A helical minibinder against a Castellaniella CZB domain-containing protein

The starting design was a 66-residue minibinder that laid two helices against a largely helical face of its target, a CZB domain-containing protein from Castellaniella. All structures and outcomes described here came from computation, and no affinity was measured.

Target sequence, possibly a single domain of the protein: MQAVIGRVAVGAFLTSVKLDHAIWKNRVYQQIIDGAFETGLSDHTSCRLGKWYYEGLGARFYCHTAGYRAIEAPHAAVHRHGLDALAAGGEGDWDGMMQHLLTMESASREVVNAIDRLQAEAA

Starting binder: SKKMKKLIKSIMDELEEEAKELRKKMIPELKAEAKFMEEAYKKDGDIDDDDIKEFMDIAKAILKNN

A model of the two together, with the target as the first chain:
Amino acid sequence: MQAVIGRVAVGAFLTSVKLDHAIWKNRVYQQIIDGAFETGLSDHTSCRLGKWYYEGLGARFYCHTAGYRAIEAPHAAVHRHGLDALAAGGEGDWDGMMQHLLTMESASREVVNAIDRLQAEAA
Amino acid sequence: SKKMKKLIKSIMDELEEEAKELRKKMIPELKAEAKFMEEAYKKDGDIDDDDIKEFMDIAKAILKNN
Repeated sequence: MQAVIGRVAVGAFLTSVKLDHAIWKNRVYQQIIDGAFETGLSDHTSCRLGKWYYEGLGARFYCHTAGYRAIEAPHAAVHRHGLDALAAGGEGDWDGMMQHLLTMESASREVVNAIDRLQAEAA
Repeated sequence: SKKMKKLIKSIMDELEEEAKELRKKMIPELKAEAKFMEEAYKKDGDIDDDDIKEFMDIAKAILKNN
């Protein structure tokens, strides 16, 4: 019963998390284009994936899967390096900003891979 | 700077295209999951109230972001 419920919730949710991160990253890039460099962008614990992961159905039903466990580090890295890129850009450290953006994008691919793995495991 | 802004705008265009494709994918996935929830609920309480609330919160979040 619980495994069925977890499966019902996970498909559309995990796709929507990919959308959330595309939007989140776009906001990082928009801040850079605008020269704003200050933002209320979420960290990895306060976004929808983070809440699902630490407090929601992810923690309840998927905590033992390889895909679930593969999410945490790269997910934290996406948010950390995106915010660090804005901080570096705000200080005029363009090389540091670009290095953080590259790391953010590499971590983002790892999150997508982990999410795809989890979706396959839940199927 | 001009070169950097052009690169960033290109990345943003790719992100918007990715977002568009993800939005197209989510609606049929949500419909399939809602149908599955409906069938599980008809089977004499296979789904508890917490599970329903979590699904509804996810569905609301998806619709709000679209």

The binder's long first helix made most of the contacts. At one end, its Ile8, Met12 and Leu15 gathered around target Tyr29. Its middle crossed target Leu19 and Thr15, and its far end reached target Val8 and Val4. The second helix ran back past target Ile5, Phe13 and Arg48. This design served as the baseline until a variant bettered it and took over that role.

The first change to the binder, Met12Asn, was predicted to diminish binding. Methionine had rested against target Asn26, Tyr29 and Gln30. The shorter, polar asparagine probably covered that surface less well, although the variant could not be placed reliably. Met12 stayed.

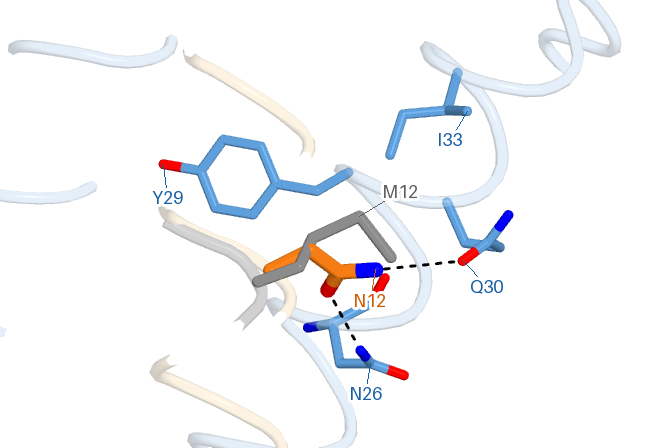
Met12Asn beside target Asn26, Tyr29 and Gln30, with the old side chain gray, the new one orange and target residues blue. In every panel, a dashed line is a polar contact in that particular model; some don't hold up in repeat predictions, and the text doesn't count them.

Leu15Glu made the design less likely to bind, by the model, and was dropped. Leucine had sat among target Ala22, Lys25, Asn26 and Tyr29. No dependable pose emerged, but the cost of partly burying a carboxylate may have outweighed any attraction to the lysine.

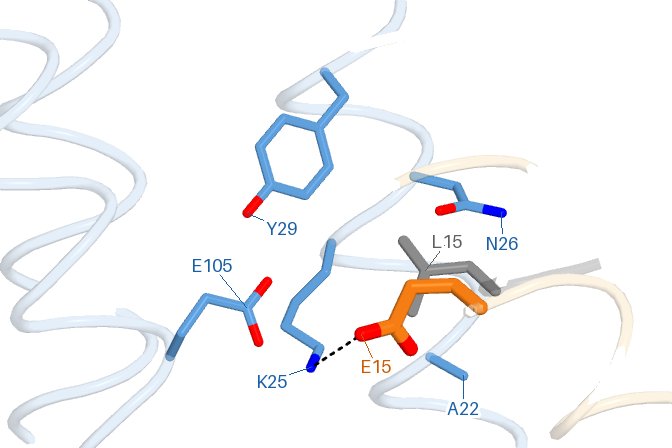
Leu15Glu with target Ala22, Lys25, Asn26 and Tyr29.

With Ile8His, the design was predicted to bind far more weakly. Isoleucine had met a nonpolar cluster of target Tyr29, Ile32 and Ile33, which presumably suited a polar imidazole ring poorly. The histidine's own contacts were uncertain, and Ile8 was retained.

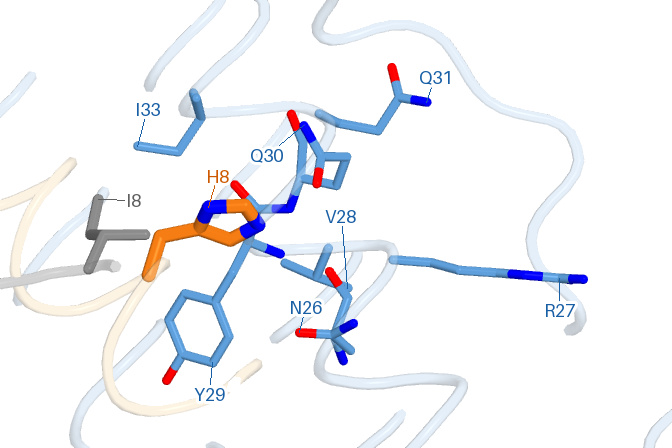
Ile8His, laid onto the earlier design's pose, near target Tyr29 and Ile33.

Together, Arg23Trp, Met26Leu, Met37Leu and Ile47Met were predicted to diminish binding. Binder Arg23 and Met26 had shared target Leu19, with Met26 also reaching Thr15 and Ser16, while binder Met37 and Ile47 had touched target Val8 and Ile5, respectively. Bulkier or differently branched side chains may have fitted poorly, but the pose was unreliable and no change could be singled out. None was kept.

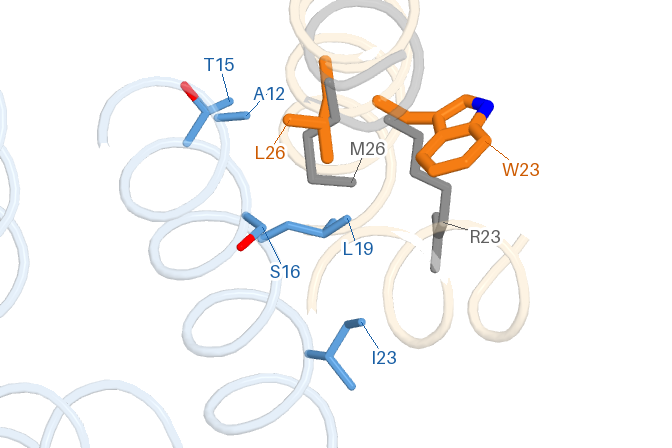
Met26Leu and Arg23Trp with target Thr15, Ser16 and Leu19.

A design carrying Glu29Ile, Asp51Glu, Phe55Thr and Ile58Arg was about as likely to bind as the baseline, by the model. Binder position 29 lost its hydrogen bond to target Thr15, and position 58 exchanged packing against target Phe13 for a positive charge near target Arg48. Meanwhile, binder Thr55 met target Ala9, Glu51 hydrogen-bonded to the backbone of target Leu57, and the salt bridge to target Arg60 passed from binder position 51 to Asp49. Gains and losses apparently cancelled, and the baseline stood.

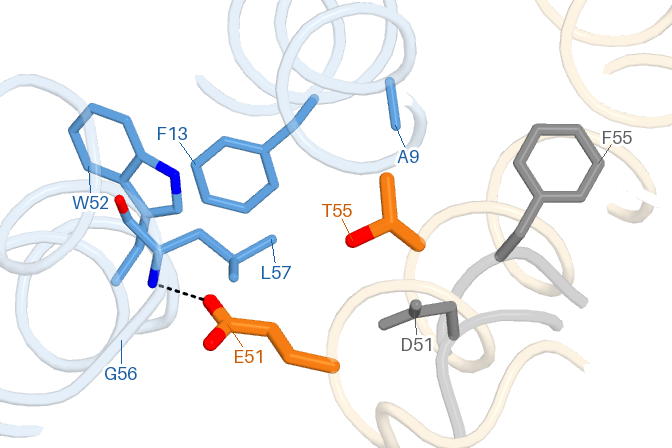
Asp51Glu and Phe55Thr near target Ala9, Gly56 and Leu57, with the old binder laid onto the new pose.

Ile8Met, Lys25Ser, Glu33Met and Asp51Ser left predicted binding essentially unchanged and were not adopted. Binder Met8 kept the isoleucine's partners and added target Met98 and Leu101, while Ser25 removed a like charge near target Lys18. Possibly offsetting this, binder position 33 lost hydrogen bonds to the backbone of target Gly11 and Ala12, and position 51 lost its salt bridge to target Arg60.

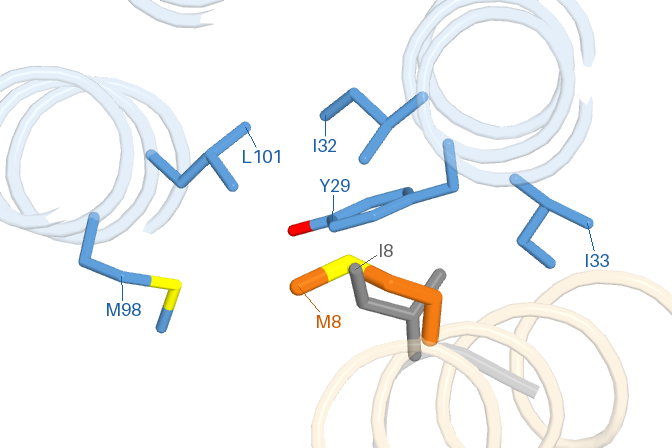
Ile8Met among target Tyr29, Ile32, Ile33, Met98 and Leu101.

The single change Glu54Met was predicted to boost binding. Glutamate had leaned on target Leu57, whereas methionine settled against target Ala9 and Phe13. A flexible, uncharged side chain plausibly matched that methyl group and aromatic ring well. Binder Glu29 also gained packing against target Thr15. This design became the baseline.

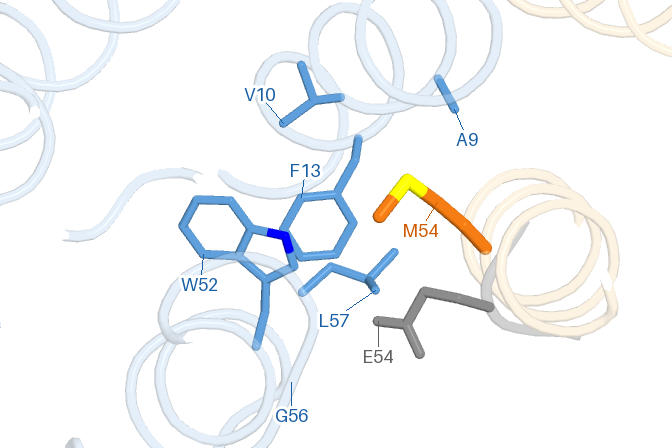
Glu54Met with target Ala9, Phe13 and Leu57.

Pairing Ile8Arg with Lys9Glu made the design much less likely to bind, by the model, and both were discarded. Each original residue had touched target Ile33, and Ile8 had also met target Tyr29 and Ile32. The variant had no trustworthy pose. Charge in this nonpolar cluster was a likely cause, in keeping with Ile8His, though Lys9Glu may have contributed.

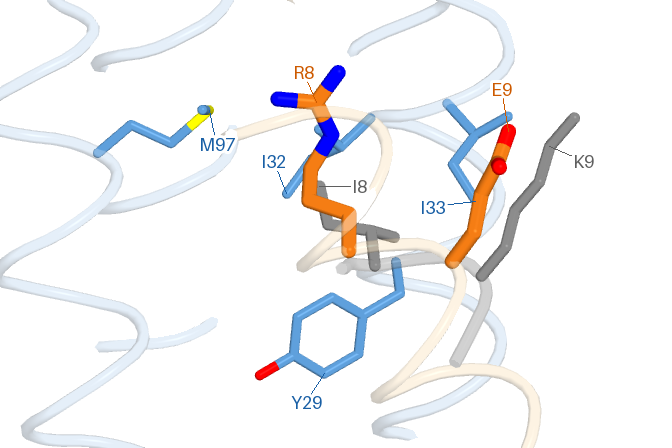
Ile8Arg and Lys9Glu beside target Tyr29, Ile32 and Ile33.

The design with Glu33Phe and Asp51Glu was predicted to bind far more tightly. In the baseline, binder Glu33 had lain against target Val8 and Ala9, hydrogen-bonding to the latter's backbone. Phenylalanine gave up that bond and rested on Ala9, while binder position 51 stayed against target Ile5. Farther away, binder Lys64 gained a salt bridge to target Asp20 and contact with target Ile23. An aromatic ring probably suited the nonpolar surface better than a carboxylate, but neither change was tested alone. Both entered the baseline.

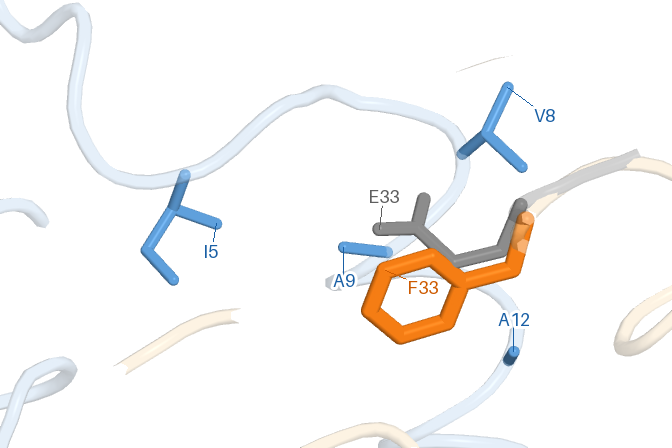
Glu33Phe with target Ile5, Val8, Ala9 and Ala12.

Combining Ile8Val, Met12Gln, Glu18Pro and Ala61Thr made little difference to predicted binding, so the baseline remained. Binder Val8 kept the isoleucine's partners, and Gln12 lay against target Tyr29 while hydrogen-bonding to target Asn26 and Gln30. Glutamine's extra length may have allowed a fit that asparagine had missed. Binder Thr61 hydrogen-bonded to target Arg48, Pro18 made no lasting contact, and Leu15 lost touch with target Ala22.

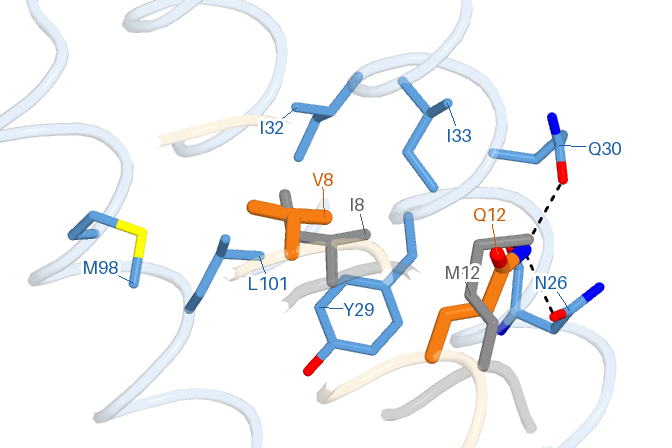
Met12Gln and Ile8Val near target Asn26, Tyr29, Gln30 and Ile33.

Tyr41Ile, Asp48Lys, Glu51Phe and Asn65Ser made the design more likely to bind, by the model. Where binder Glu51 had met only target Ile5, phenylalanine spread over Ile5, Gly6 and Ala9, the two small residues presumably leaving room for its ring. Binder Phe33 and Phe36 also gained contact with target Val8. Binder Ile41 and Lys48 had no persistent partners, and Ser65 preserved a backbone hydrogen bond to target Arg27. The contacts pointed toward Phe51 without isolating its effect, and all four changes were carried forward.

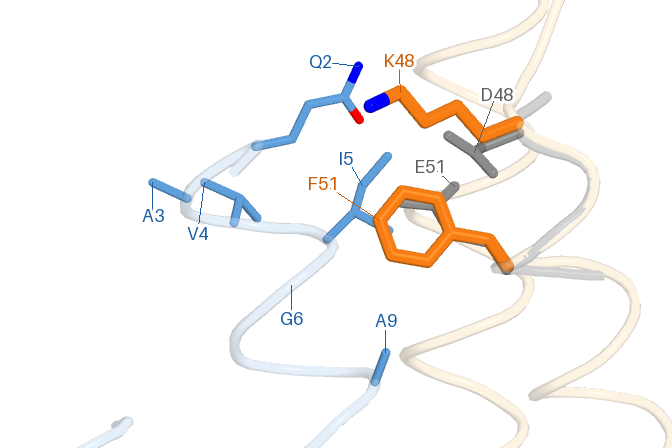
Glu51Phe and Asp48Lys with target Val4, Ile5, Gly6 and Ala9.

With Lys5Asp, Ile8Val, Ala19Arg and Arg23Ser, the binder was predicted to bind more weakly. Its Asp5 still touched target Ile33, but Val8 this time fell short of target Ile32. Binder Arg19 met target Leu19 as positions 23 and 26 withdrew from it, and the salt bridge to target Asp20 disappeared. Since valine had been tolerated in another combination, several small losses may have added up. The set was dropped.

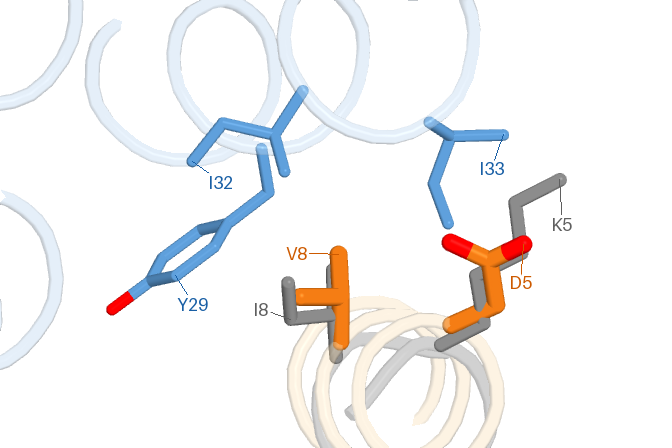
Ile8Val and Lys5Asp beside target Tyr29, Ile32 and Ile33.

On its own, Glu29Lys was predicted to diminish binding. Lysine still lay against target Ala12 and Thr15 but lacked the hydrogen bond to Thr15, and binder Lys25 and Met26 slipped off target Thr15 and Leu19, respectively. The bond may have mattered, if companion changes had masked its earlier loss with Glu29Ile. Glu29 was kept.

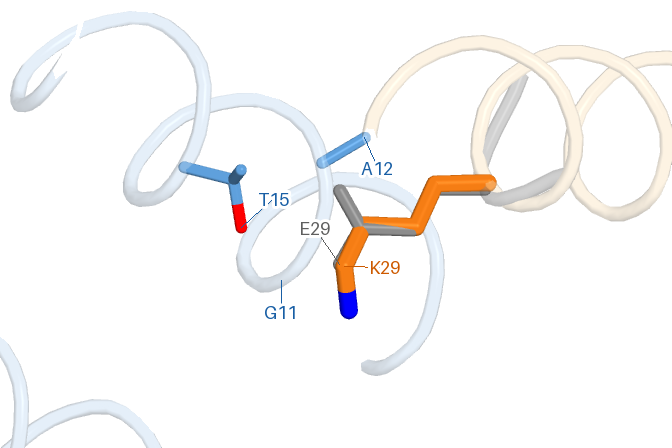
Glu29Lys with target Gly11, Ala12 and Thr15.

Met56Ala and Leu63Arg left the design about equally likely to bind, by the model. Neither second-helix position engaged the target consistently before or after, which probably explained the indifference. The baseline was unchanged.

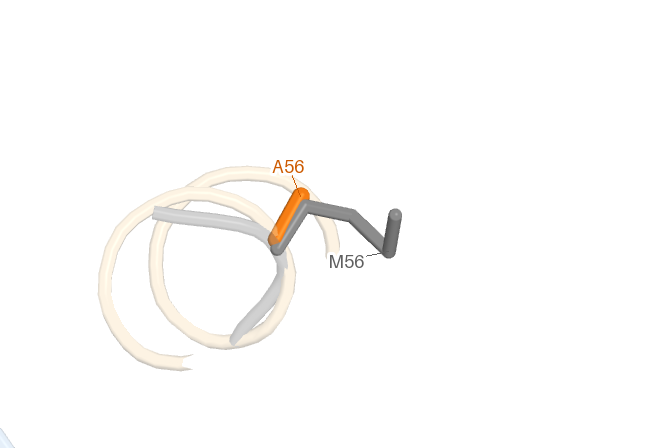
Met56Ala, with no target residue near enough to be drawn.

The combination of Glu29Ala, Ala32Gly, Phe33His and Phe51Trp was predicted to diminish binding sharply and was set aside. Binder Ala29 lost the hydrogen bond to target Thr15, and His33 touched only target Ala9 where phenylalanine had also covered Ile5 and Val8. Binder Gly32 merely grazed the target, as alanine had, but may have loosened the helix. Binder Trp51 kept the phenylalanine's partners and added target Leu57, suggesting, without proof, that the trouble lay in the first helix.

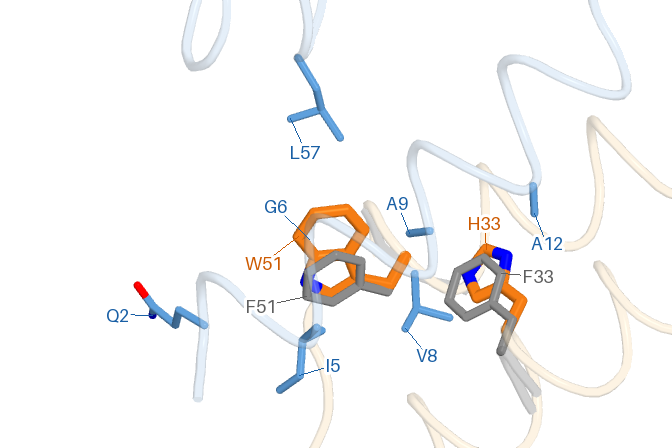
Phe51Trp and Phe33His among target Ile5, Gly6, Val8, Ala9 and Leu57.

A design bearing Lys5Gly, Ile8Glu, Leu15Phe and Asp57Asn was predicted to bind far more weakly and was not retained. Binder Lys5, Ile8 and Leu15 had lined the target helix from Ala22 to Ile33, and binder Asp57 had formed a salt bridge with target Arg48. The new contacts could not be established. Charge at position 8 was again a suspect, alongside crowding at 15 and the loss of charge at 57.

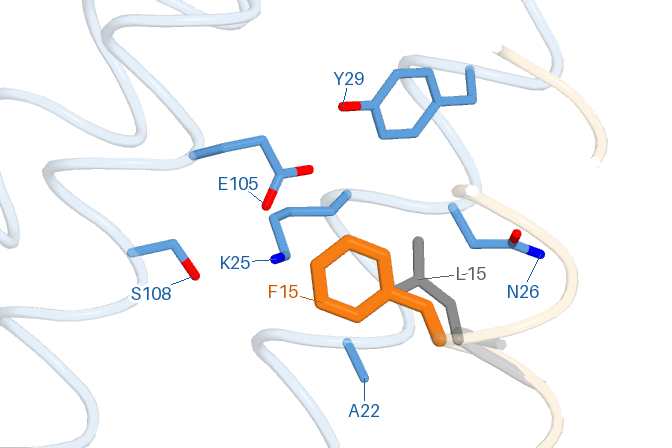
Leu15Phe, laid onto the earlier design's pose, with target Ala22, Lys25, Asn26 and Tyr29.

The best design overall differed from the start by Glu33Phe, Tyr41Ile, Asp48Lys, Asp51Phe, Glu54Met and Asn65Ser. It was predicted to bind far more tightly than the starting design, through a confidently modelled interface.

Final binder: SKKMKKLIKSIMDELEEEAKELRKKMIPELKAFAKFMEEAIKKDGDIKDDFIKMFMDIAKAILKSN

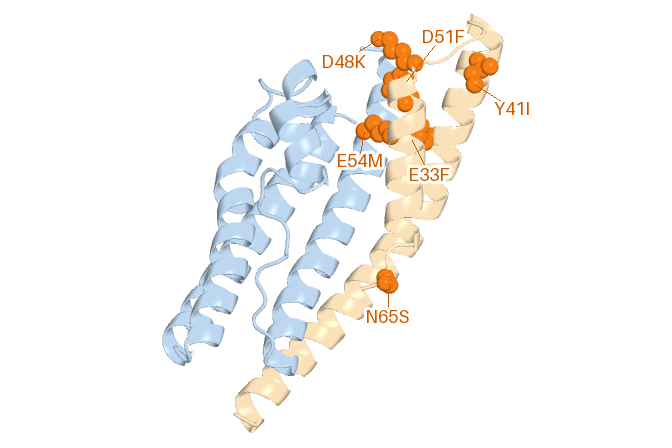
The whole final complex, with the target pale blue, the binder pale orange and side chains that differ from the start as orange spheres.

The predictions favored a binder anchored on two nonpolar patches. Around target Tyr29 and Ile33, they favored a nonpolar side chain at binder position 8 (isoleucine, with methionine or valine tolerated in some combinations), leucine at 15, and methionine or perhaps glutamine at 12. Along target Ile5 to Phe13, they favored hydrophobic residues in place of the binder's acids: methionine at 54, the only such gain shown in isolation, and phenylalanine at 33 and 51. Polar contacts completed the preferred interface, joining binder Glu29 to target Thr15, binder Asp57 to target Arg48 and binder Lys64 to target Asp20. By the model, the choices to avoid were polar or charged residues at position 8 above all, then asparagine at 12, glutamate at 15, lysine at 29 and possibly histidine at 33.